# Designing a minibinder against a C-deglycosylation enzyme beta subunit

The surface our binder covers, on the beta subunit of a C-deglycosylation enzyme from Micrococcales, is mostly loops, with aromatic side chains set among charged and polar ones. The binder is helical and 81 residues long. All structures and binding effects here are computed, so however plausible they look, they remain unmeasured predictions.

Target sequence: MSATDTILGADEVRIEESGTGSIRLRLPWYRSLAPSTIENATITVDGEKVPRESLTIEINGEAADLPTIAERWQETWFVQDRAILRFPASFLTGDSAEIAASLTLRIPYILTGPDSALSRTVHESRTLNVVTEDQK

Starting binder: QYEKEIEEILKETKEIYDKYEEFKNDKRVRELVKSKELAKEIIEFGKEEMGLSKEEAIEFARDIMKEEALKYIKYKRKLNQ

In silico complex, binder last:
Amino acid sequence: MSATDTILGADEVRIEESGTGSIRLRLPWYRSLAPSTIENATITVDGEKVPRESLTIEINGEAADLPTIAERWQETWFVQDRAILRFPASFLTGDSAEIAASLTLRIPYILTGPDSALSRTVHESRTLNVVTEDQK
Amino acid sequence: QYEKEIEEILKETKEIYDKYEEFKNDKRVRELVKSKELAKEIIEFGKEEMGLSKEEAIEFARDIMKEEALKYIKYKRKLNQ
């Protein structure tokens, strides 16, 4: 798989004591982008689609839902860093889960028309290990 | 096709990070500087999307990899102040 075609940045779904799950996302682009370039994100866990409104993404230590992340155009998501996608996961009980995630990026400096820029969606599906975080 | 040039780009990029002790053992930086696919994809982007010659695309990739390294280093060191 190429560096621009993958988004799962770790082998694990982490479960917090609250029941919140998290996965690590890698930036599927060849250079750093602002967090606001994230137009959409999705995750399906063991075939169950997680509501988009319940998702948050943490970049640079700051978590935001999708509408709020769209306002973060002055920051940078670096190719070297992983973002943290969080979602409700209290229903997870096994040692592994099938994770299907997607990330849609709009690349502002590649124009496809007068009011449009290149938009690309990357999809990746893998079975990940479920680990519980006991200490914070 | 451009394997030698890619290896040179990765080596030069690694040398930039290696000037800073906090990055010598950074796991993600180490993985990045060993990944030939990223450098190859930048070269191909330069050729296919920017119309660059082979030599121009290689230099484009070299510049991008160095620029990304320097931006990251500057950002992470600023956070530690």
């Amino acid at each position: 798989m190429s560096a621009t075609d993958t988004i799962l940045g770790a082998d694990e779904v982490r479960i917090e004591e609250s029941g919140t799950g998290s996965i690590r996302l890698r930036l599927p682009w060849y250079r750093s982008l602002a967090p606001s370039t994230i137009e959409n994100a999705t995750i399906t866990v063991d075939g169950e689609k997680v509501p988009r409104e319940s998702l948050t993404i943490e970049i640079n230590g700051e978590a935001a839902d999708l509408p709020t992340i769209a306002e973060r155009w002055q920051e940078t998501w670096f190719v070297q860093d992983r973002a943290i996608l969080r979602f409700p996961a209290s229903f997870l009980t096994g040692d592994s889960a099938e994770i299907a995630a997607s990330l849609t990026l709009r690349i502002p400096y590649i124009l496809t028309g007068p009011d449009s820029a290149l938009s690309r969606t990357v999809h990746e599906s893998r079975t990940l290990n479920v680990v519980t975080e006991d200490q914070k | 096709q451009y394997e030698k040039e890619i290896e040179e780009i990765l080596k030069e990029t690694k040398e930039i990070y290696d000037k800073y002790e906090e990055f010598k053992n950074d796991k993600r930086v180490r993985e990045l500087v060993k990944s030939k696919e990223l450098a190859k994809e930048i070269i191909e982007f330069g050729k296919e999307e920017m119309g660059l010659s082979k030599e121009e695309a290689i230099e484009f990739a070299r510049d991008i990899m160095k620029e990304e390294a320097l931006k990251y280093i500057k950002y992470k060191r600023k956070l530690n102040q």

At the outset, the binder's L38, I42, F45 and I64 gather around target Y30, its E67 and E68 form salt bridges with target R31, and its Y72 and Y75 lie against target F78. Each candidate is built on, and compared with, the best design so far, the working design.

## K71M and Y72F

Due to K71M and Y72F, the predicted interaction is essentially undisturbed. In binder helix 4, M71 removes a positive charge near target R31 but only grazes R31 and F78. F72 still rests on target F78 and Q80, without the tyrosine's hydrogen bond to D81. Gains and losses may cancel, and neither change is kept.

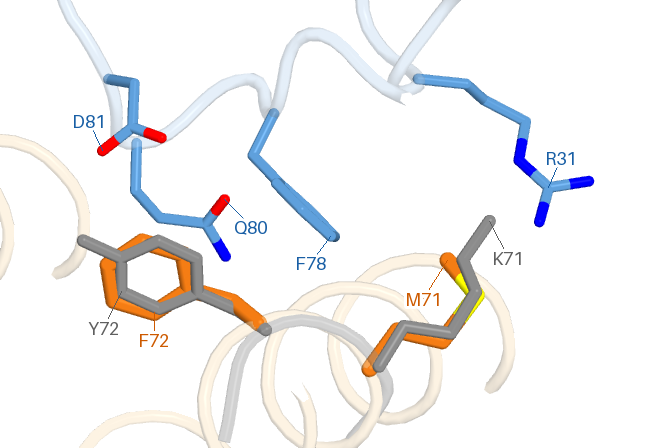
Y72F and K71M near target R31, F78, Q80 and D81, with old side chains gray, new ones orange and target residues blue. The close-ups each come from a single predicted structure, whose polar contacts are dashed; the text counts only contacts that most of the models share.

## I42N

Here is the call for I42N: predicted binding is down. I42, in helix 3, leans on target Y30, and a polar amide is probably a poor partner for that ring. The variant cannot be placed reliably, so I42 stays.

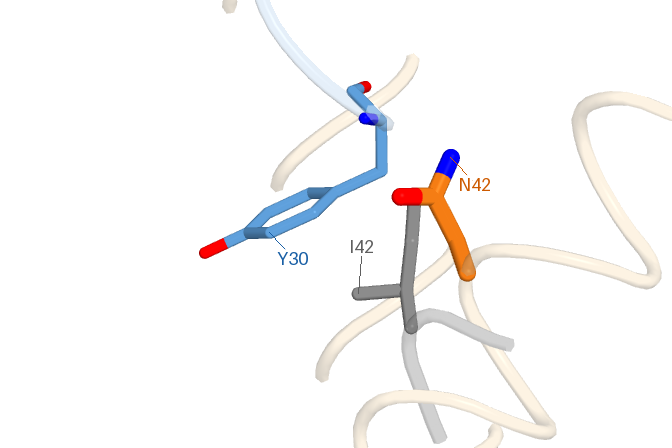
I42N beside target Y30.

## R28M and K71R

For the R28M/K71R variant, we'd expect binding to be weaker than the working design's. R28, in helix 2, touches target Q80 and R82 despite sharing R82's charge, while R71 retains the positive charge that lay near target R31. With two changes and no dependable pose, we can't assign blame. Both are dropped.

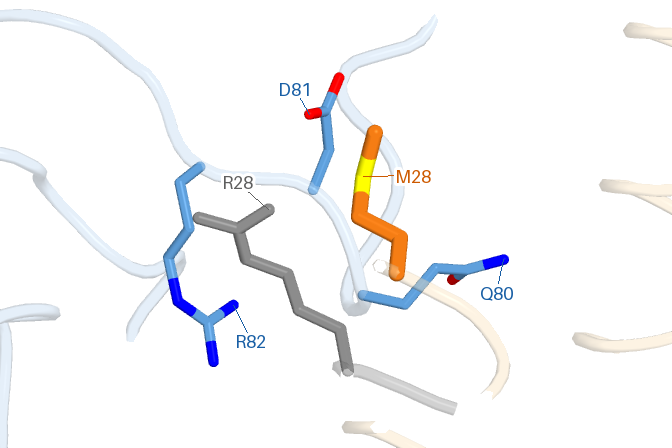
R28M with target Q80, D81 and R82.

## I64K

As a variant of the working design, I64K is predicted to be a much weaker binder. I64, in helix 4, sits against target Y30 and R31. No reliable pose emerges, but lysine would plausibly spoil a nonpolar contact and repel R31. I64 stays.

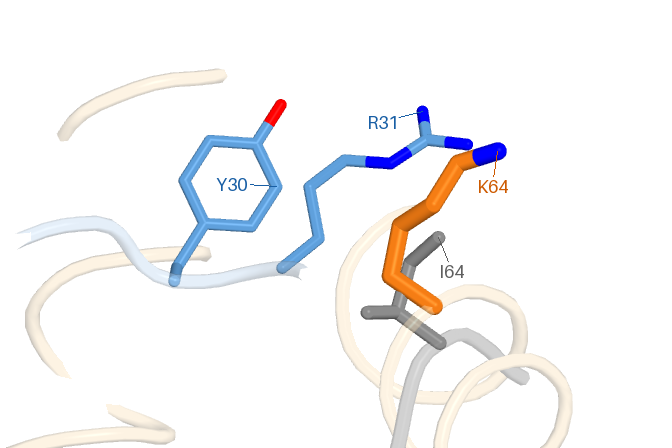
I64K next to target Y30 and R31.

## Y72L

Due to Y72L, the modelled interaction is greatly reinforced. Y72 reaches target F78, Q80 and D81, whereas leucine touches only F78, and the binder shifts. Its Y17 gives up a hydrogen bond to target Q80. Its R28 leaves the like-charged R82, settles against F78, and hydrogen-bonds to N60 and, through backbone, Q80.

Phenylalanine, tried alongside K71M, brought no such gain, so I suspect that removing the ring's bulk allows a better seating. This becomes the working design.

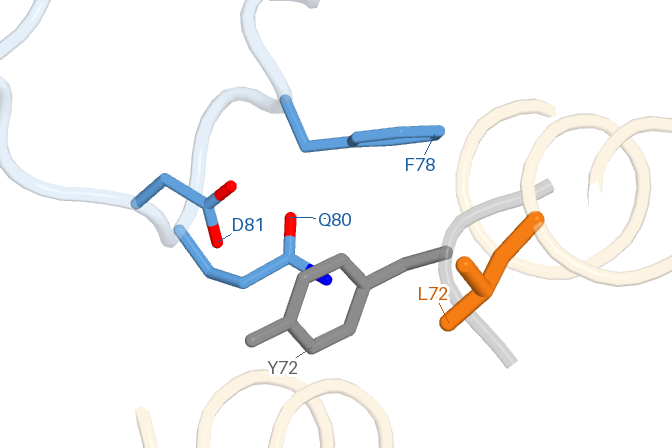
Y72L with target F78, Q80 and D81.

## E41N and Y75F

Here is the call for E41N with Y75F: computed binding is up. In helix 3, N41 keeps the contact with target A3 but loses the salt bridge that E41 makes to R26 in the shifted pose. In helix 4, F75 lies on target F78 as the tyrosine did, and binder K71 now reaches that ring too. Shedding a hydroxyl may suit this nonpolar spot, but neither change is tested alone. Both carry forward.

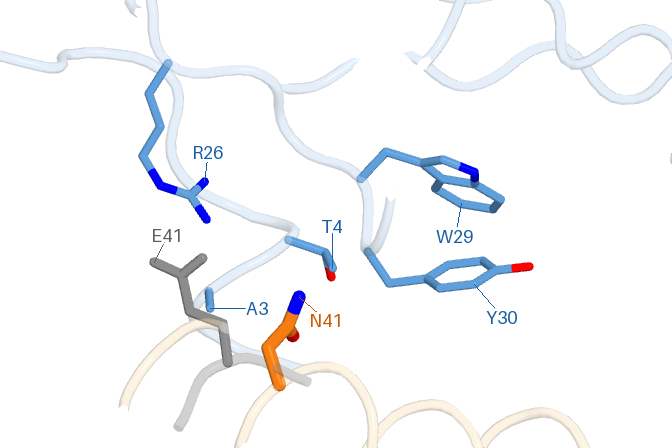
E41N with target A3, T4, R26, W29 and Y30.

## E68A

For the E68A variant, we'd expect binding to be far weaker than the working design's. E68, in helix 4, lies against target R31 and S32, hydrogen-bonding to the serine's side chain and backbone. Alanine's methyl group cannot make those bonds, and the pose becomes uncertain, suggesting that the glutamate is an anchor. We keep it.

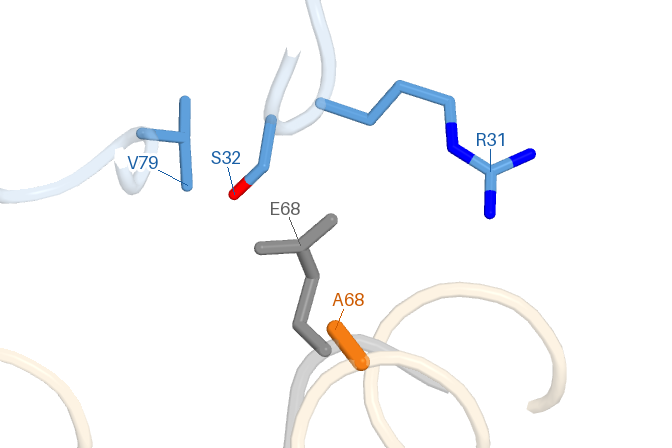
E68A, laid onto the earlier design's pose, with target R31, S32 and V79.

## F45M and E49D

As a variant of the working design, F45M/E49D is a weaker binder in the prediction. F45, in helix 3, spans target W29 and Y30, while methionine reaches only Y30. Binder K71 also loses touch with target F78. Position 49 makes no lasting contact with either side chain, so the missing ring is the likelier cause, though the pair can't prove it. Neither is retained.

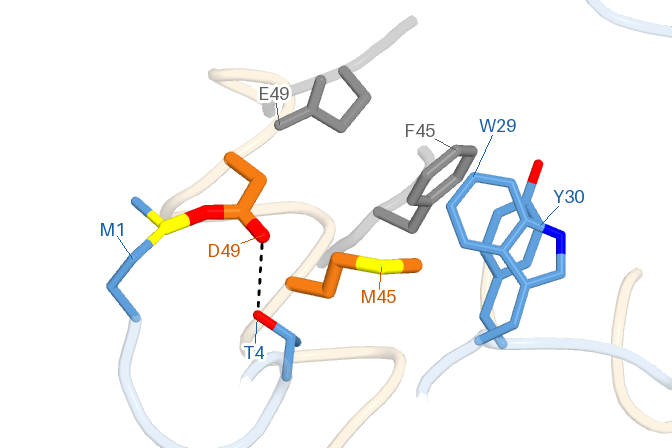
F45M and E49D with target M1, T4, W29 and Y30.

## E15K

Due to E15K, the predicted interaction is about unchanged. Neither glutamate nor lysine at this helix 1 position steadily touches the target, which probably explains why reversing the charge matters so little. E15 remains.

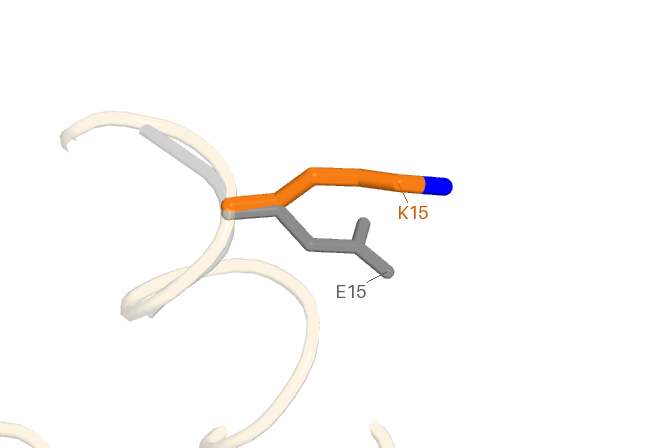
E15K, with no target residue close enough to draw.

## L72I

Here is the call for L72I: modelled binding is up. Like leucine, isoleucine rests on target F78, while binder K71 loses its contact with that ring. Branching nearer the backbone may fit better, but the contacts don't explain the gain. I72 joins the working design.

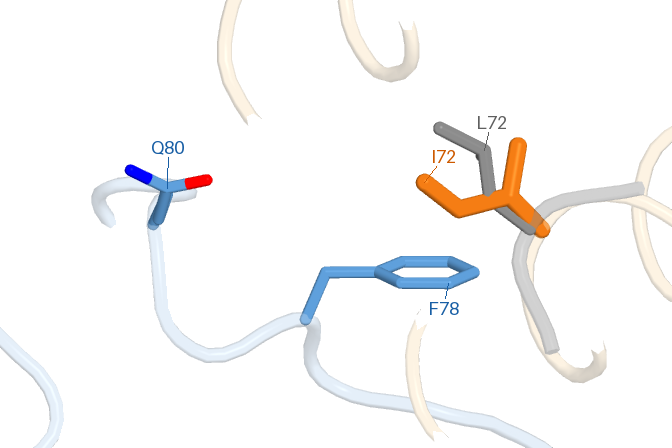
L72I beside target F78 and Q80.

## L38K

For the L38K variant, we'd expect much weaker binding than the working design's. L38, in helix 3, now nestles against target V79 and Q80, and lysine holds only V79. A flexible, charged chain probably covers this patch less well than a compact hydrophobe, so L38 stays.

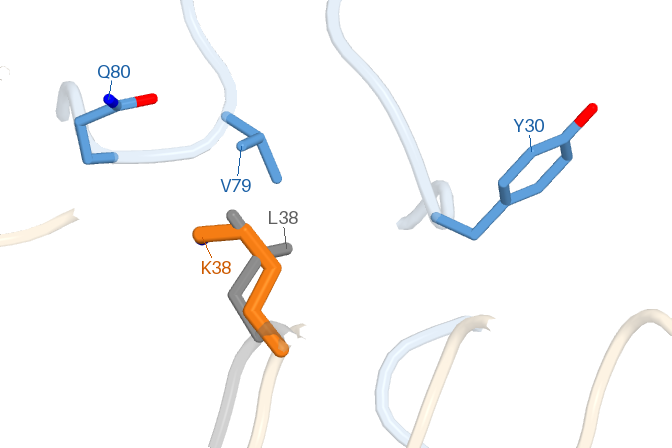
L38K with target Y30, V79 and Q80.

## F60Y

As a variant of the working design, F60Y is computed to be a far weaker binder. Binder F60, in helix 4, touches target Y30. Tyrosine keeps that contact and adds a hydrogen bond to it, but binder I64 comes off Y30 and binder F45 off target T4. The hydroxyl seems to disturb the surrounding packing, at a cost the new bond doesn't repay. F60 is retained.

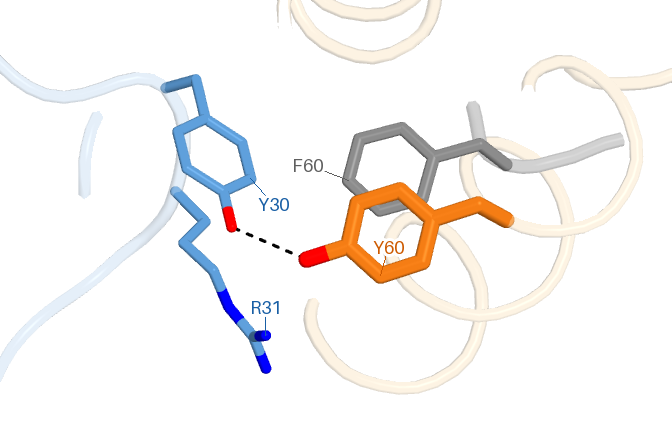
F60Y next to target Y30 and R31.

## R28W and F75A

Due to R28W and F75A, the predicted interaction is severely undermined. By now R28 hydrogen-bonds to target N60 and forms a salt bridge with D81. Tryptophan lies against F78, Q80 and D81 but makes neither polar link. Meanwhile, A75 only brushes F78, where F75 covered both it and N60, and the binder shifts. Either loss could matter, and both changes are discarded.

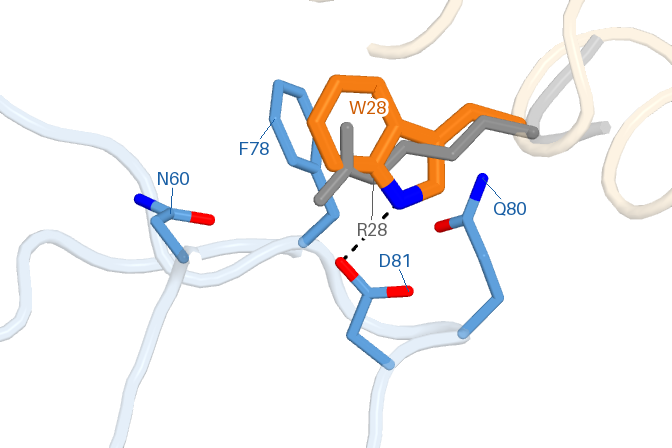
R28W with target N60, F78, Q80 and D81.

## I42V

Here is the call for I42V: predicted binding is roughly flat. Valine, one carbon shorter, still meets target Y30. Taken with the earlier asparagine, this suggests that nonpolar character matters more here than exact size. The working design keeps I42.

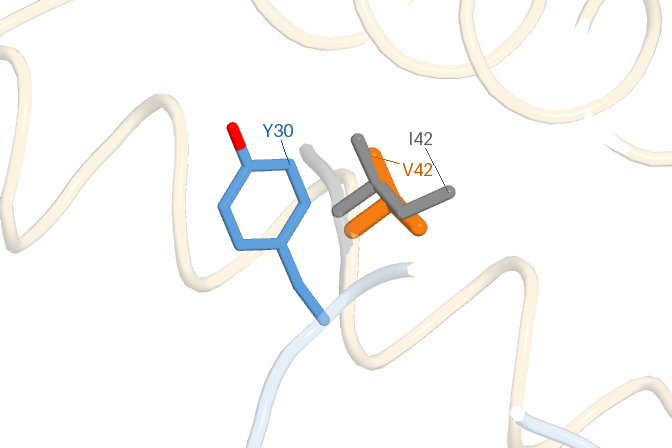
I42V beside target Y30.

## F45M

For the F45M variant, we'd expect binding to be much weaker than the working design's. F45 now touches target T4, W29 and Y30, and methionine again holds only Y30. A new contact between binder R28 and target Q80 doesn't compensate. This time the change stands alone, supporting the idea that a broad, rigid ring is needed to span the patch. F45 stays.

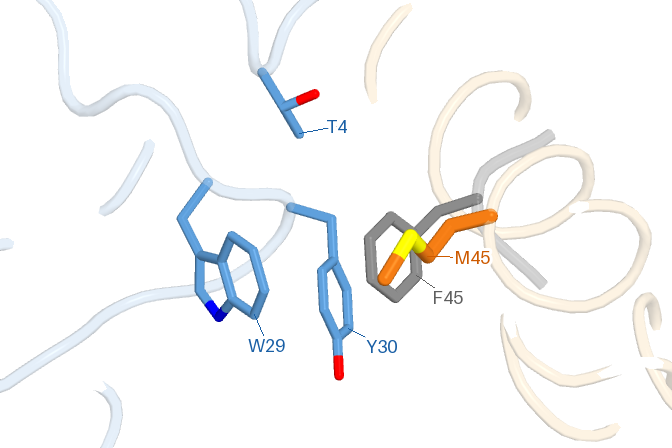
F45M with target T4, W29 and Y30.

## R28L

As a variant of the working design, R28L is predicted to bind far more weakly. Arginine's links to target N60, F78 and D81 all vanish, leucine finds no steady partner, and the binder shifts. Methionine and tryptophan also appeared in weaker candidates, but this single change points directly to the value of arginine's reach, charge and hydrogen bonding. R28 stays.

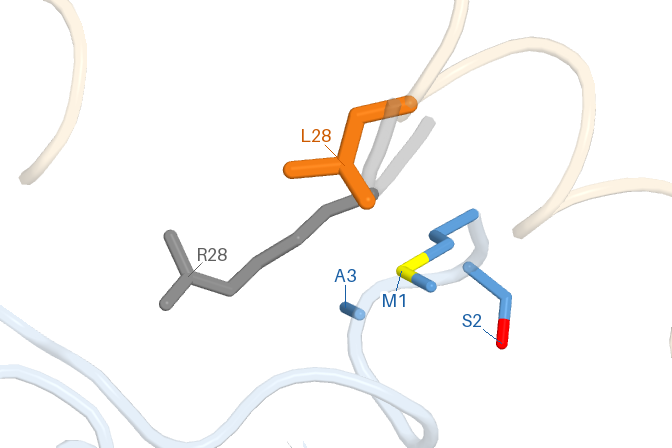
R28L, with the old binder laid onto the new pose, and target M1, S2 and A3.

## What this target wants

The best design carries E41N, Y72I and Y75F. It is predicted to bind far better than the start, with a confidently modelled interface.

Final binder: QYEKEIEEILKETKEIYDKYEEFKNDKRVRELVKSKELAKNIIEFGKEEMGLSKEEAIEFARDIMKEEALKIIKFKRKLNQ

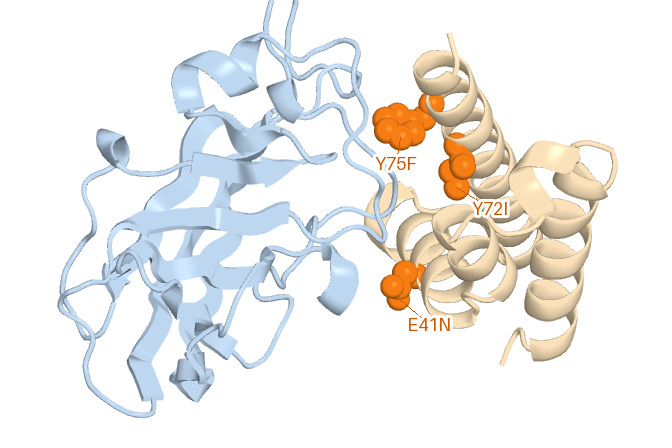
The final complex, with the target pale blue, the binder pale orange and side chains that differ from the start as orange spheres.

Around target Y30, the predictions favor a nonpolar cluster on the binder: phenylalanine at 45 and 60, isoleucine at 64, and isoleucine or valine at 42. Against target V79 and Q80, they favor leucine at 38. Beside target F78, they prefer an aliphatic residue to tyrosine at 72, with isoleucine best among those tried. F75 and N41 are supported only as a pair.

The favored polar anchors are binder E68, hydrogen-bonded to target S32, and binder R28, bridging target N60 and D81. Binder E67 also pairs with target R31, though it is never varied.

The predictions argue against lysine at 38 or 64, asparagine at 42, methionine at 45, and trading either anchor for a nonpolar side chain. They also warn against adding a hydroxyl at 60, where an extra hydrogen bond comes at the apparent expense of the packing around it.